The starting design is a 64-residue minibinder that lays two helices against its target, a NadR/Ttd14 AAA domain-containing protein from Pseudomonadota.

Target sequence: MPKFIAFTGTHSTGKSTFVDNLTDIAEKRGLRVGKVKDNASECAEAGFPILRDHTFSSTLWIMSTVIREEQYEGLSADLVIVDRPVSDAIGYLEAALAVTGRNVPPEDRDYLYALAKLHAPRYDLLFKTVLNESIPLGPDRDPDLAYRKDVDSHIGAALSKLGVQPLNPLSDDDMAQALALIDSIANEIK

Starting binder: NREAREAFAEQIVENAKEKIREEGKLNEDLMELQLSFIEKNLGISKEKVEEYRQQLKQVGREVQ

In silico complex, binder last:
Amino acid sequence: MPKFIAFTGTHSTGKSTFVDNLTDIAEKRGLRVGKVKDNASECAEAGFPILRDHTFSSTLWIMSTVIREEQYEGLSADLVIVDRPVSDAIGYLEAALAVTGRNVPPEDRDYLYALAKLHAPRYDLLFKTVLNESIPLGPDRDPDLAYRKDVDSHIGAALSKLGVQPLNPLSDDDMAQALALIDSIANEIK
Amino acid sequence: NREAREAFAEQIVENAKEKIREEGKLNEDLMELQLSFIEKNLGISKEKVEEYRQQLKQVGREVQ
């Protein structure tokens, strides 16, 4: 049964650097690594509104796609690294609703949180990057700092509602937990 | 802001030195993870990152 490490955080906070480097370390230690990629572009290509225009339907599409891909990647992997787990999509929805003055029915919000709460224990480790205004913009080049701050805050709030305390990838103690998990898996598959 | 990014990089490196001293050893994978972030996301030059790497390796030698 594969182990799962998830990375959440607002865009352009260095998340992909940690994902890529951890993948490389795991593969060098002989692990088969599955990756669940950020699905926001595919969501938009399918015709759903995203980012500021996130809806209940776009959020559910992203969450269900993440869950589907986690199961698929797990078929042939010792470790699956998840770029934007189910809680990430909820944070982006909440930020979009707040920024645009929209709401969703309470039943729809409860459904998304219930799905995420039932699913979250499947992540063996969950990291959240923190927005630092001093960090250069990443490749996506979204310069809207106010929106990025809103997303960062709402991802944190969603995790709190789910009872999840995220790890910090810039914490040596926290990142050592990921390296220890990789070593444990590598020893098991010998 | 270059000055702020350099200060953040220095903070990351100083925290890593403290961790090596507490643990009594250098974890090279952990070091390279943090140095990669410093180079790629803080935009610190390869030359300065190499200086940081040598500083961390020196602390590792002193405690091991």

The binder's second helix presents L30, L33 and F37 to a hydrophobic surface formed by target F18, I25, L170, M175 and L179. Its first helix runs from the target loop around I135 to the acidic target pair D172 and D173. All structures and binding effects here are model predictions, and experiments might show something different. Each candidate adds one or two swaps to the best design so far, the incumbent.

## Candidate 1: L33I

In comparison to the starting design, the binder carrying L33I shows a predicted gain in affinity. On helix 2, leucine lies against target N21, I25, M175 and L179. Isoleucine keeps the first three and trades L179 for target F18. The two side chains are the same size, so the benefit probably comes from shape, with the branch nearer the backbone fitting this surface better. This becomes the incumbent.

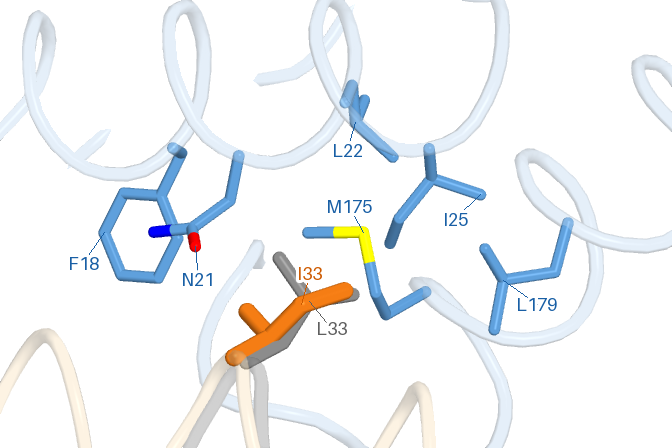
L33I, with the old side chain in gray, the new one in orange, and target F18, N21, L22, I25, M175 and L179 in blue. In every panel, a dashed line is a polar contact in that particular model; some don't hold up in repeat predictions, and the text doesn't count them.

## Candidate 2: N41I

With N41I in place, predicted binding is weaker than for the incumbent. N41, late in helix 2, hydrogen-bonds to target T17. Isoleucine touches target G14, T17 and L137 but cannot make that bond, and binder I33 and Q34 also lose contacts. This edge of the site may prefer a polar partner, and N41 stays.

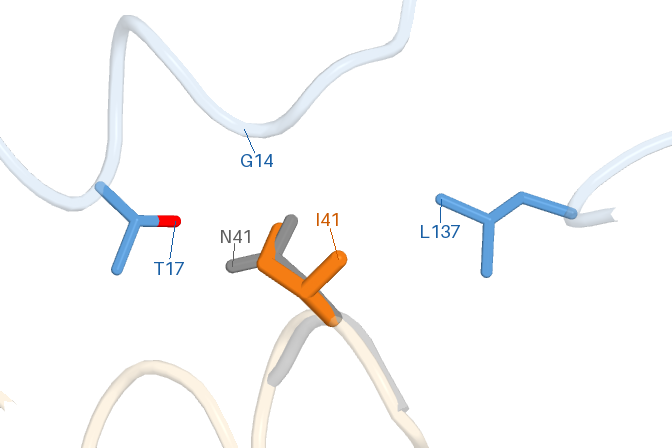
N41I beside target G14, T17 and L137.

## Candidate 3: F8E

F8E likely disfavors complex formation, according to the prediction. The helix 1 phenylalanine covers target I135 and L170, whereas glutamate leaves both and hydrogen-bonds to target N132. Binder Q34 also loses its hold on target P169 and L170. Bringing a carboxylate beside a hydrophobic patch plausibly costs more than the new bond returns. F8 is kept.

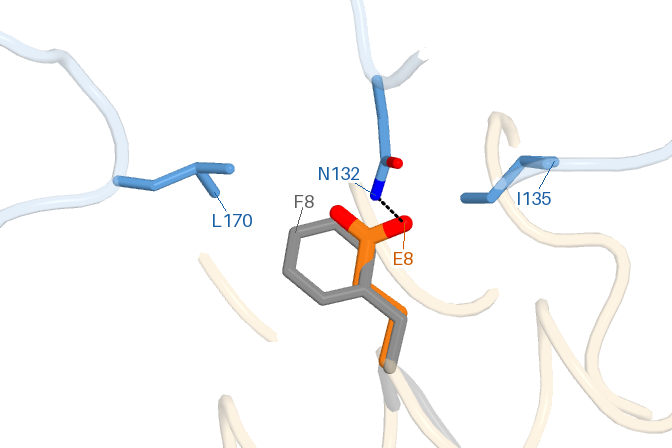
F8E with target N132, I135 and L170.

## Candidate 4: Q34L

In the presence of Q34L, modelled binding appears unaffected. From the middle of helix 2, glutamine hydrogen-bonds to target D172 and the backbone of P169 while resting on L170. Leucine retains only the L170 contact, and binder N1 now reaches target P136. The glutamine's bonds seem to bring little net benefit, perhaps because water satisfies those groups equally well. The incumbent stands.

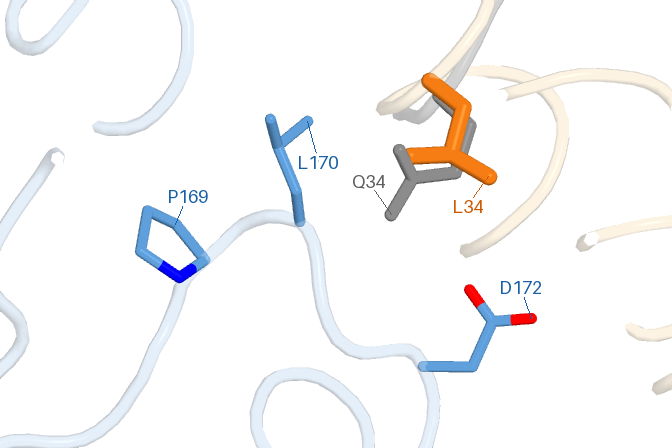
Q34L against target P169, L170 and D172.

## Candidate 5: D29V and L30M

The binder bearing D29V and L30M is predicted to engage the target less tightly than the incumbent does. Near the start of helix 2, valine preserves the aspartate's contacts with target I25 and L179 but gives up its salt bridge to target R29. Methionine stays on target D172, M175 and A176 without the leucine's contact to L179. Either the missing charge pair or the altered packing could be responsible, and neither swap is kept.

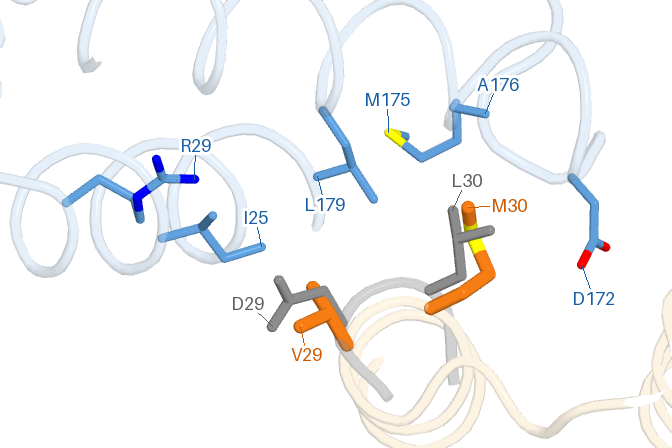
D29V and L30M among target I25, R29, D172, M175, A176 and L179.

## Candidate 6: F8L and S36N

The computed verdict on F8L with S36N is unchanged binding. Leucine withdraws from target I135 and L170 and only grazes N132. On helix 2, asparagine keeps the serine's hydrogen bond to target N21 and adds packing there, while the backbone of binder I33 gains a bond to the same residue. These changes may offset each other, or the ring at position 8 may be dispensable, with F8E suffering mainly from its charge. Both swaps are set aside.

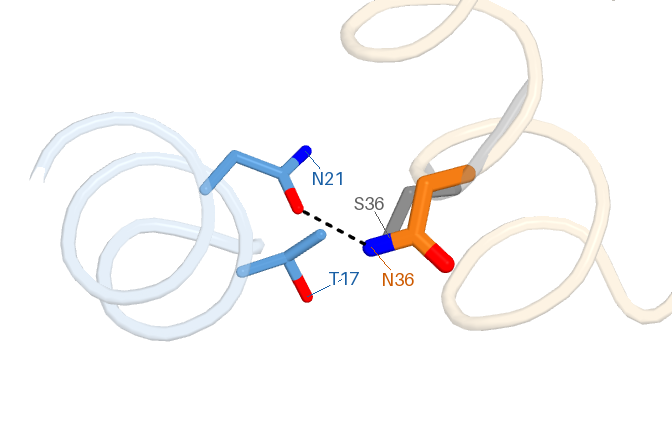
S36N next to target T17 and N21.

## Candidate 7: L42F

Compared with the incumbent, the binder carrying L42F shows a large loss of predicted affinity. This helix 2 leucine only brushes target I135 and L137. Phenylalanine settles onto I135, but binder I33 loses target N21, and binder Q34 loses target P169 and L170. The ring may nudge the helix out of position, though these modest changes hardly explain so large a drop. L42 remains.

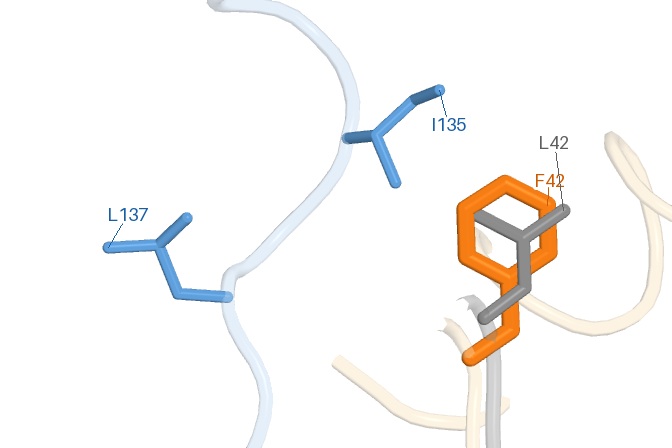
L42F near target I135 and L137.

## Candidate 8: F37L

With F37L in place, binding is predicted to be much weaker than for the incumbent. The helix 2 phenylalanine spans target F18 and L170, which lie far apart in sequence, and leucine reaches only F18. Binder Q34 lets go of target P169 and L170, and new contacts from binder N41 to target L137 do not compensate. It seems to take a broad aromatic side chain to bridge this gap, so the swap is dropped.

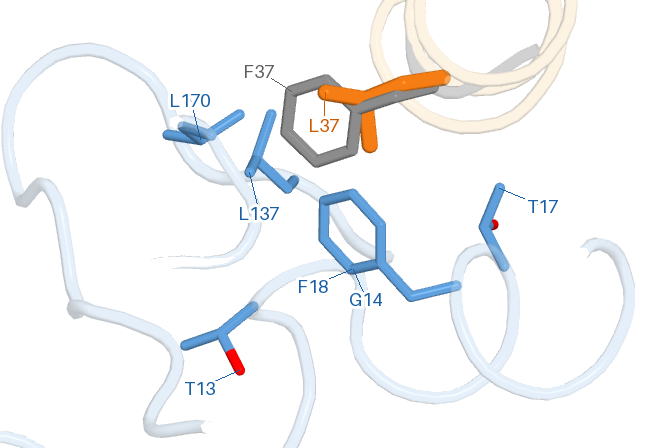
F37L among target T13, G14, T17, F18, L137 and L170.

## Candidate 9: E22R and N27D

Together, E22R and N27D are expected to favor complex formation. On helix 1, E22 has no lasting partner on the target, while arginine forms a salt bridge with target D173. Position 27, in the binder's loop, only skims target L179 as either residue. Binder D29 loses its contact with L179, and binder I33 its contact with target N21. Reversing a charge beside an acidic patch is the likelier source of the gain, although the pair does not prove it. Both swaps join L33I in the incumbent.

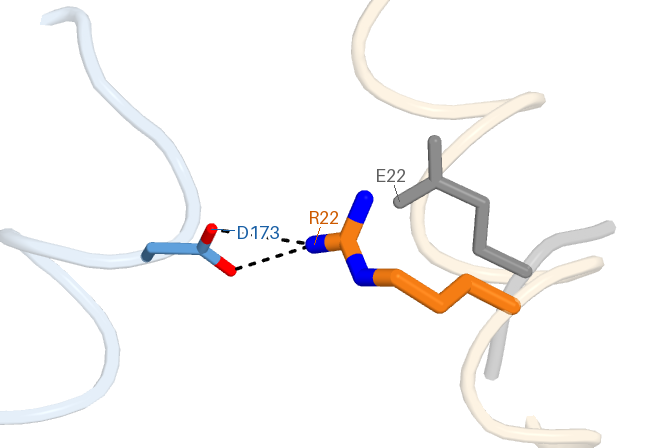
E22R with target D173.

## Candidate 10: D27N and Q34Y

In the presence of D27N and Q34Y, predicted binding appears unaffected. The restored loop asparagine stays at the fringe of target L179. Where glutamine bonds to target P169 and D172, tyrosine lies across target F18, P169, L170, D172 and M175 and bonds to the backbone of P169, S171 and D172. Binder D29 and I33 also recover their lost contacts. The contacts do not explain why so much added interface yields nothing, and the incumbent is retained.

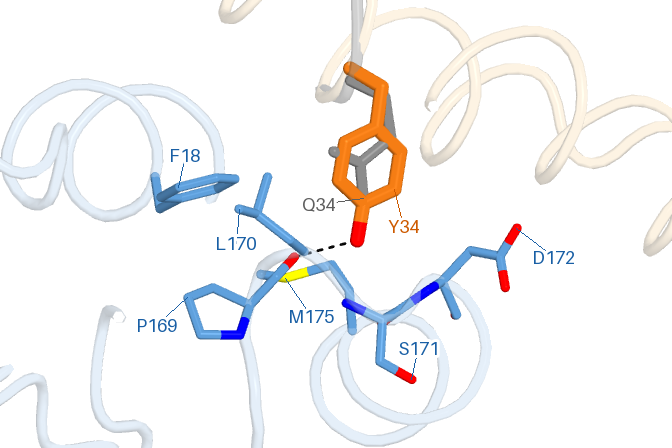
Q34Y with target F18, P169, L170, S171, D172 and M175.

## Candidate 11: K19N and D27F

The binder bearing K19N and D27F engages the target less tightly in the model than the incumbent does. K19 on helix 1 lies along target D172 and pairs with D173, but the shorter asparagine keeps only the D172 contact. In the loop, phenylalanine loses even the aspartate's glancing contact with target L179. Reduced reach at position 19 or an unpartnered hydrophobic ring at 27 could each be the cost. Neither goes forward.

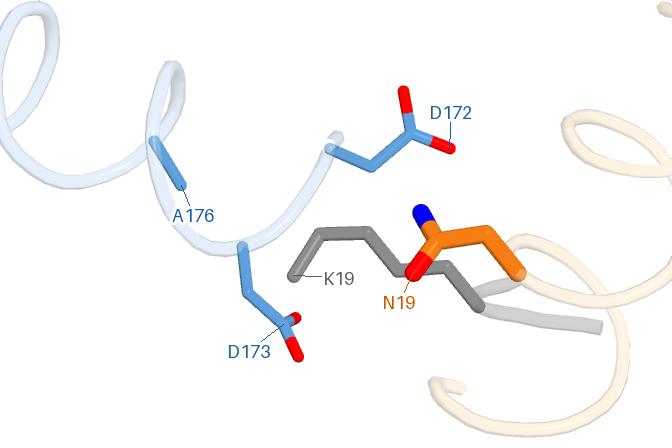
K19N beside target D172, D173 and A176.

## Candidate 12: K19F and F37W

The predicted verdict on K19F with F37W is improved binding. F19 gives up the lysine's salt bridge but lies against both target D172 and D173, so a positive charge is apparently not required here. W37 keeps the span from target F18 to L170, adds packing on G14 and T17, and hydrogen-bonds to the G14 backbone, presumably through its indole NH. Binder Q34 loses its bond to target D172. Either ring could supply the gain, and both enter the incumbent.

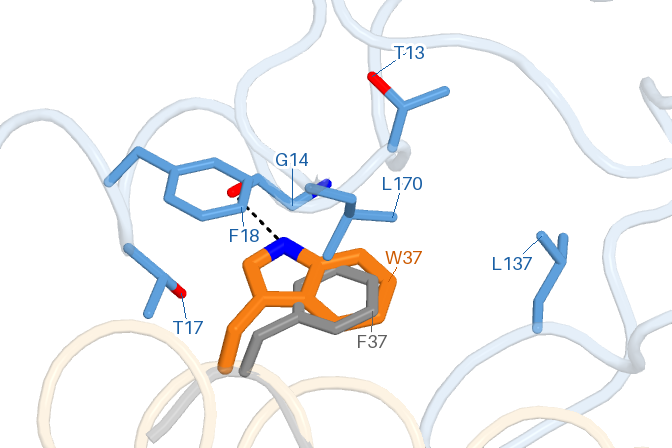
F37W among target T13, G14, T17, F18, L137 and L170.

## Candidate 13: S36F and W37I

Relative to the incumbent, the binder carrying S36F and W37I shows a steep loss of computed affinity. F36 replaces the serine's hydrogen bond to target N21 with packing on T17 and N21. I37 still touches target T17 and F18 but loses G14 and L170, and binder I33 comes off target L179. The resemblance to F37L points to the missing aromatic ring, though bulk at position 36 may contribute. Both swaps are discarded.

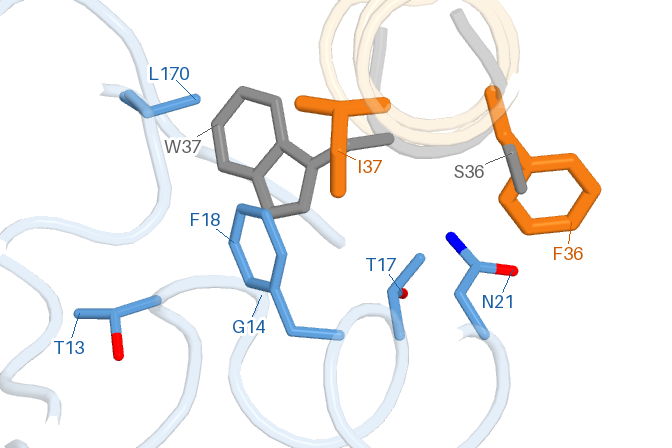
S36F and W37I with target T13, G14, T17, F18, N21 and L170.

## Candidate 14: Q34K and S36D

With Q34K and S36D in place, modelled binding is about the same as for the incumbent. Lysine stays on target L170 and exchanges the glutamine's bond to the P169 backbone for a salt bridge with target D172. Aspartate bonds to target N21 as serine does. Each position trades one polar interaction for another, plausibly of similar worth, and the incumbent holds.

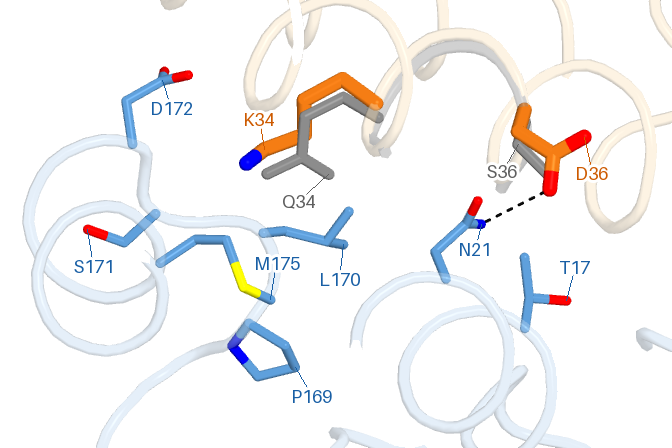
Q34K and S36D with target residues including N21, P169, L170 and D172.

## Candidate 15: R5Q and W37F

R5Q with W37F is predicted to leave complex formation unaffected. Early in helix 1, arginine rests on target I135, whereas glutamine bonds to the backbone of target P136. F37 loses target G14 and T17 but still spans F18 and L170. Unless Q5 makes up a deficit, tryptophan's extra contacts are worth little, which would suggest that K19F contributes to the gain in candidate 12. The incumbent keeps R5 and W37.

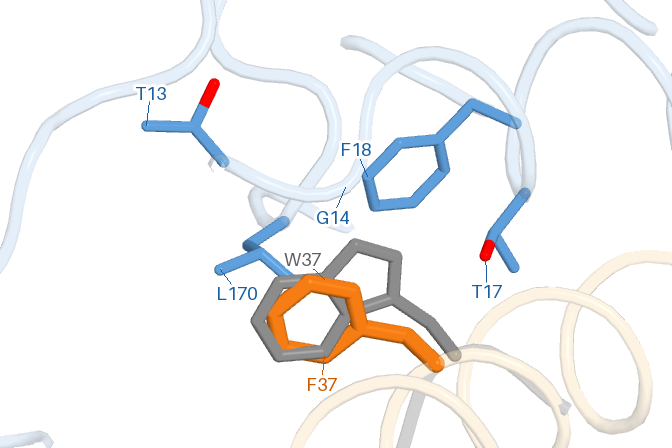
W37F among target T13, G14, T17, F18 and L170.

## Candidate 16: R5W and L30N

In the presence of R5W and L30N, predicted binding appears sharply diminished. In the incumbent, R5 touches target I135, and L30 sits on target D172, M175 and L179. The variant cannot be placed reliably on the target, so its contacts are unknown. A polar amide would be a poor match for that largely hydrophobic seat, but the bulky tryptophan cannot be excluded as a cause. Neither swap is adopted.

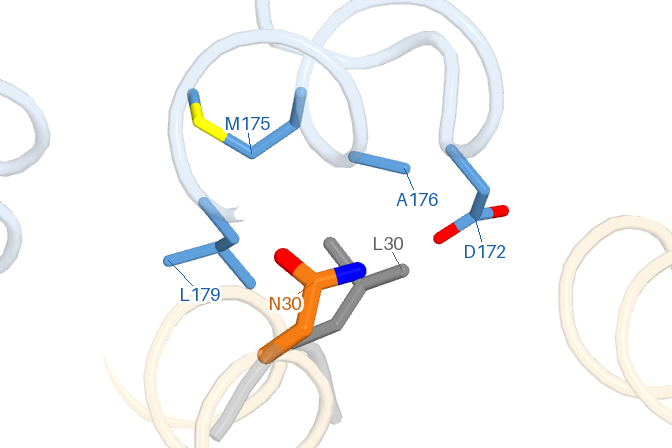
L30N, with the variant laid onto the incumbent's pose, beside target D172, M175, A176 and L179.

## Candidate 17: Q34N

The verdict on Q34N is no change in predicted binding. One methylene shorter than glutamine, asparagine gives up target P169 and L170 and hydrogen-bonds to target D172 instead. This fits the other swaps at position 34, where no particular contact seems essential. Q34 stays.

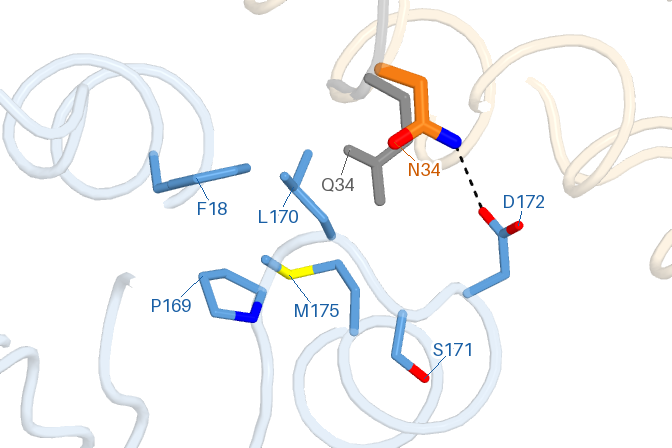
Q34N with target F18, P169, L170, S171, D172 and M175.

## The best design and what the target prefers

Candidate 12 ranks highest in the series, carrying K19F, E22R, N27D, L33I and F37W. It is predicted to bind far better than the starting design, and its interface is modelled with confidence.

Final binder: NREAREAFAEQIVENAKEFIRREGKLDEDLMEIQLSWIEKNLGISKEKVEEYRQQLKQVGREVQ

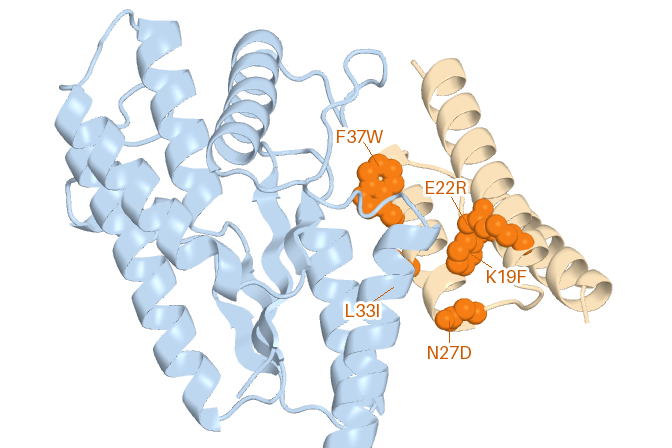
The final complex, with the target in pale blue, the binder in pale orange, and side chains that differ from the start as orange spheres.

The predictions favor a hydrophobic stripe along binder helix 2, at positions 30, 33 and 37. Position 37 does best with phenylalanine or tryptophan bridging target F18 and L170, and both candidates with an aliphatic residue there fall far behind. Isoleucine is preferred to leucine at 33. Leucine is the safest choice at 30, although its replacements are seen only alongside other swaps.

Around that core, the favored design matches the target's charges, with binder R22 facing target D173 and binder D29 facing target K28 and R29. Binder F19 covers target D172 and D173. The support for all three comes from paired swaps. Binder N41 supplies a polar partner for target T17, and small polar residues at 36 maintain the bond to target N21. Position 34 accepts aliphatic, aromatic, polar and basic side chains without a clear gain from any.

The predictions argue against an acid at binder position 8, isoleucine at 41 and phenylalanine at 42. They reward added contacts only unevenly, and most consistently favor a binder that keeps its aromatic bridge and aliphatic core intact within a complementary polar rim.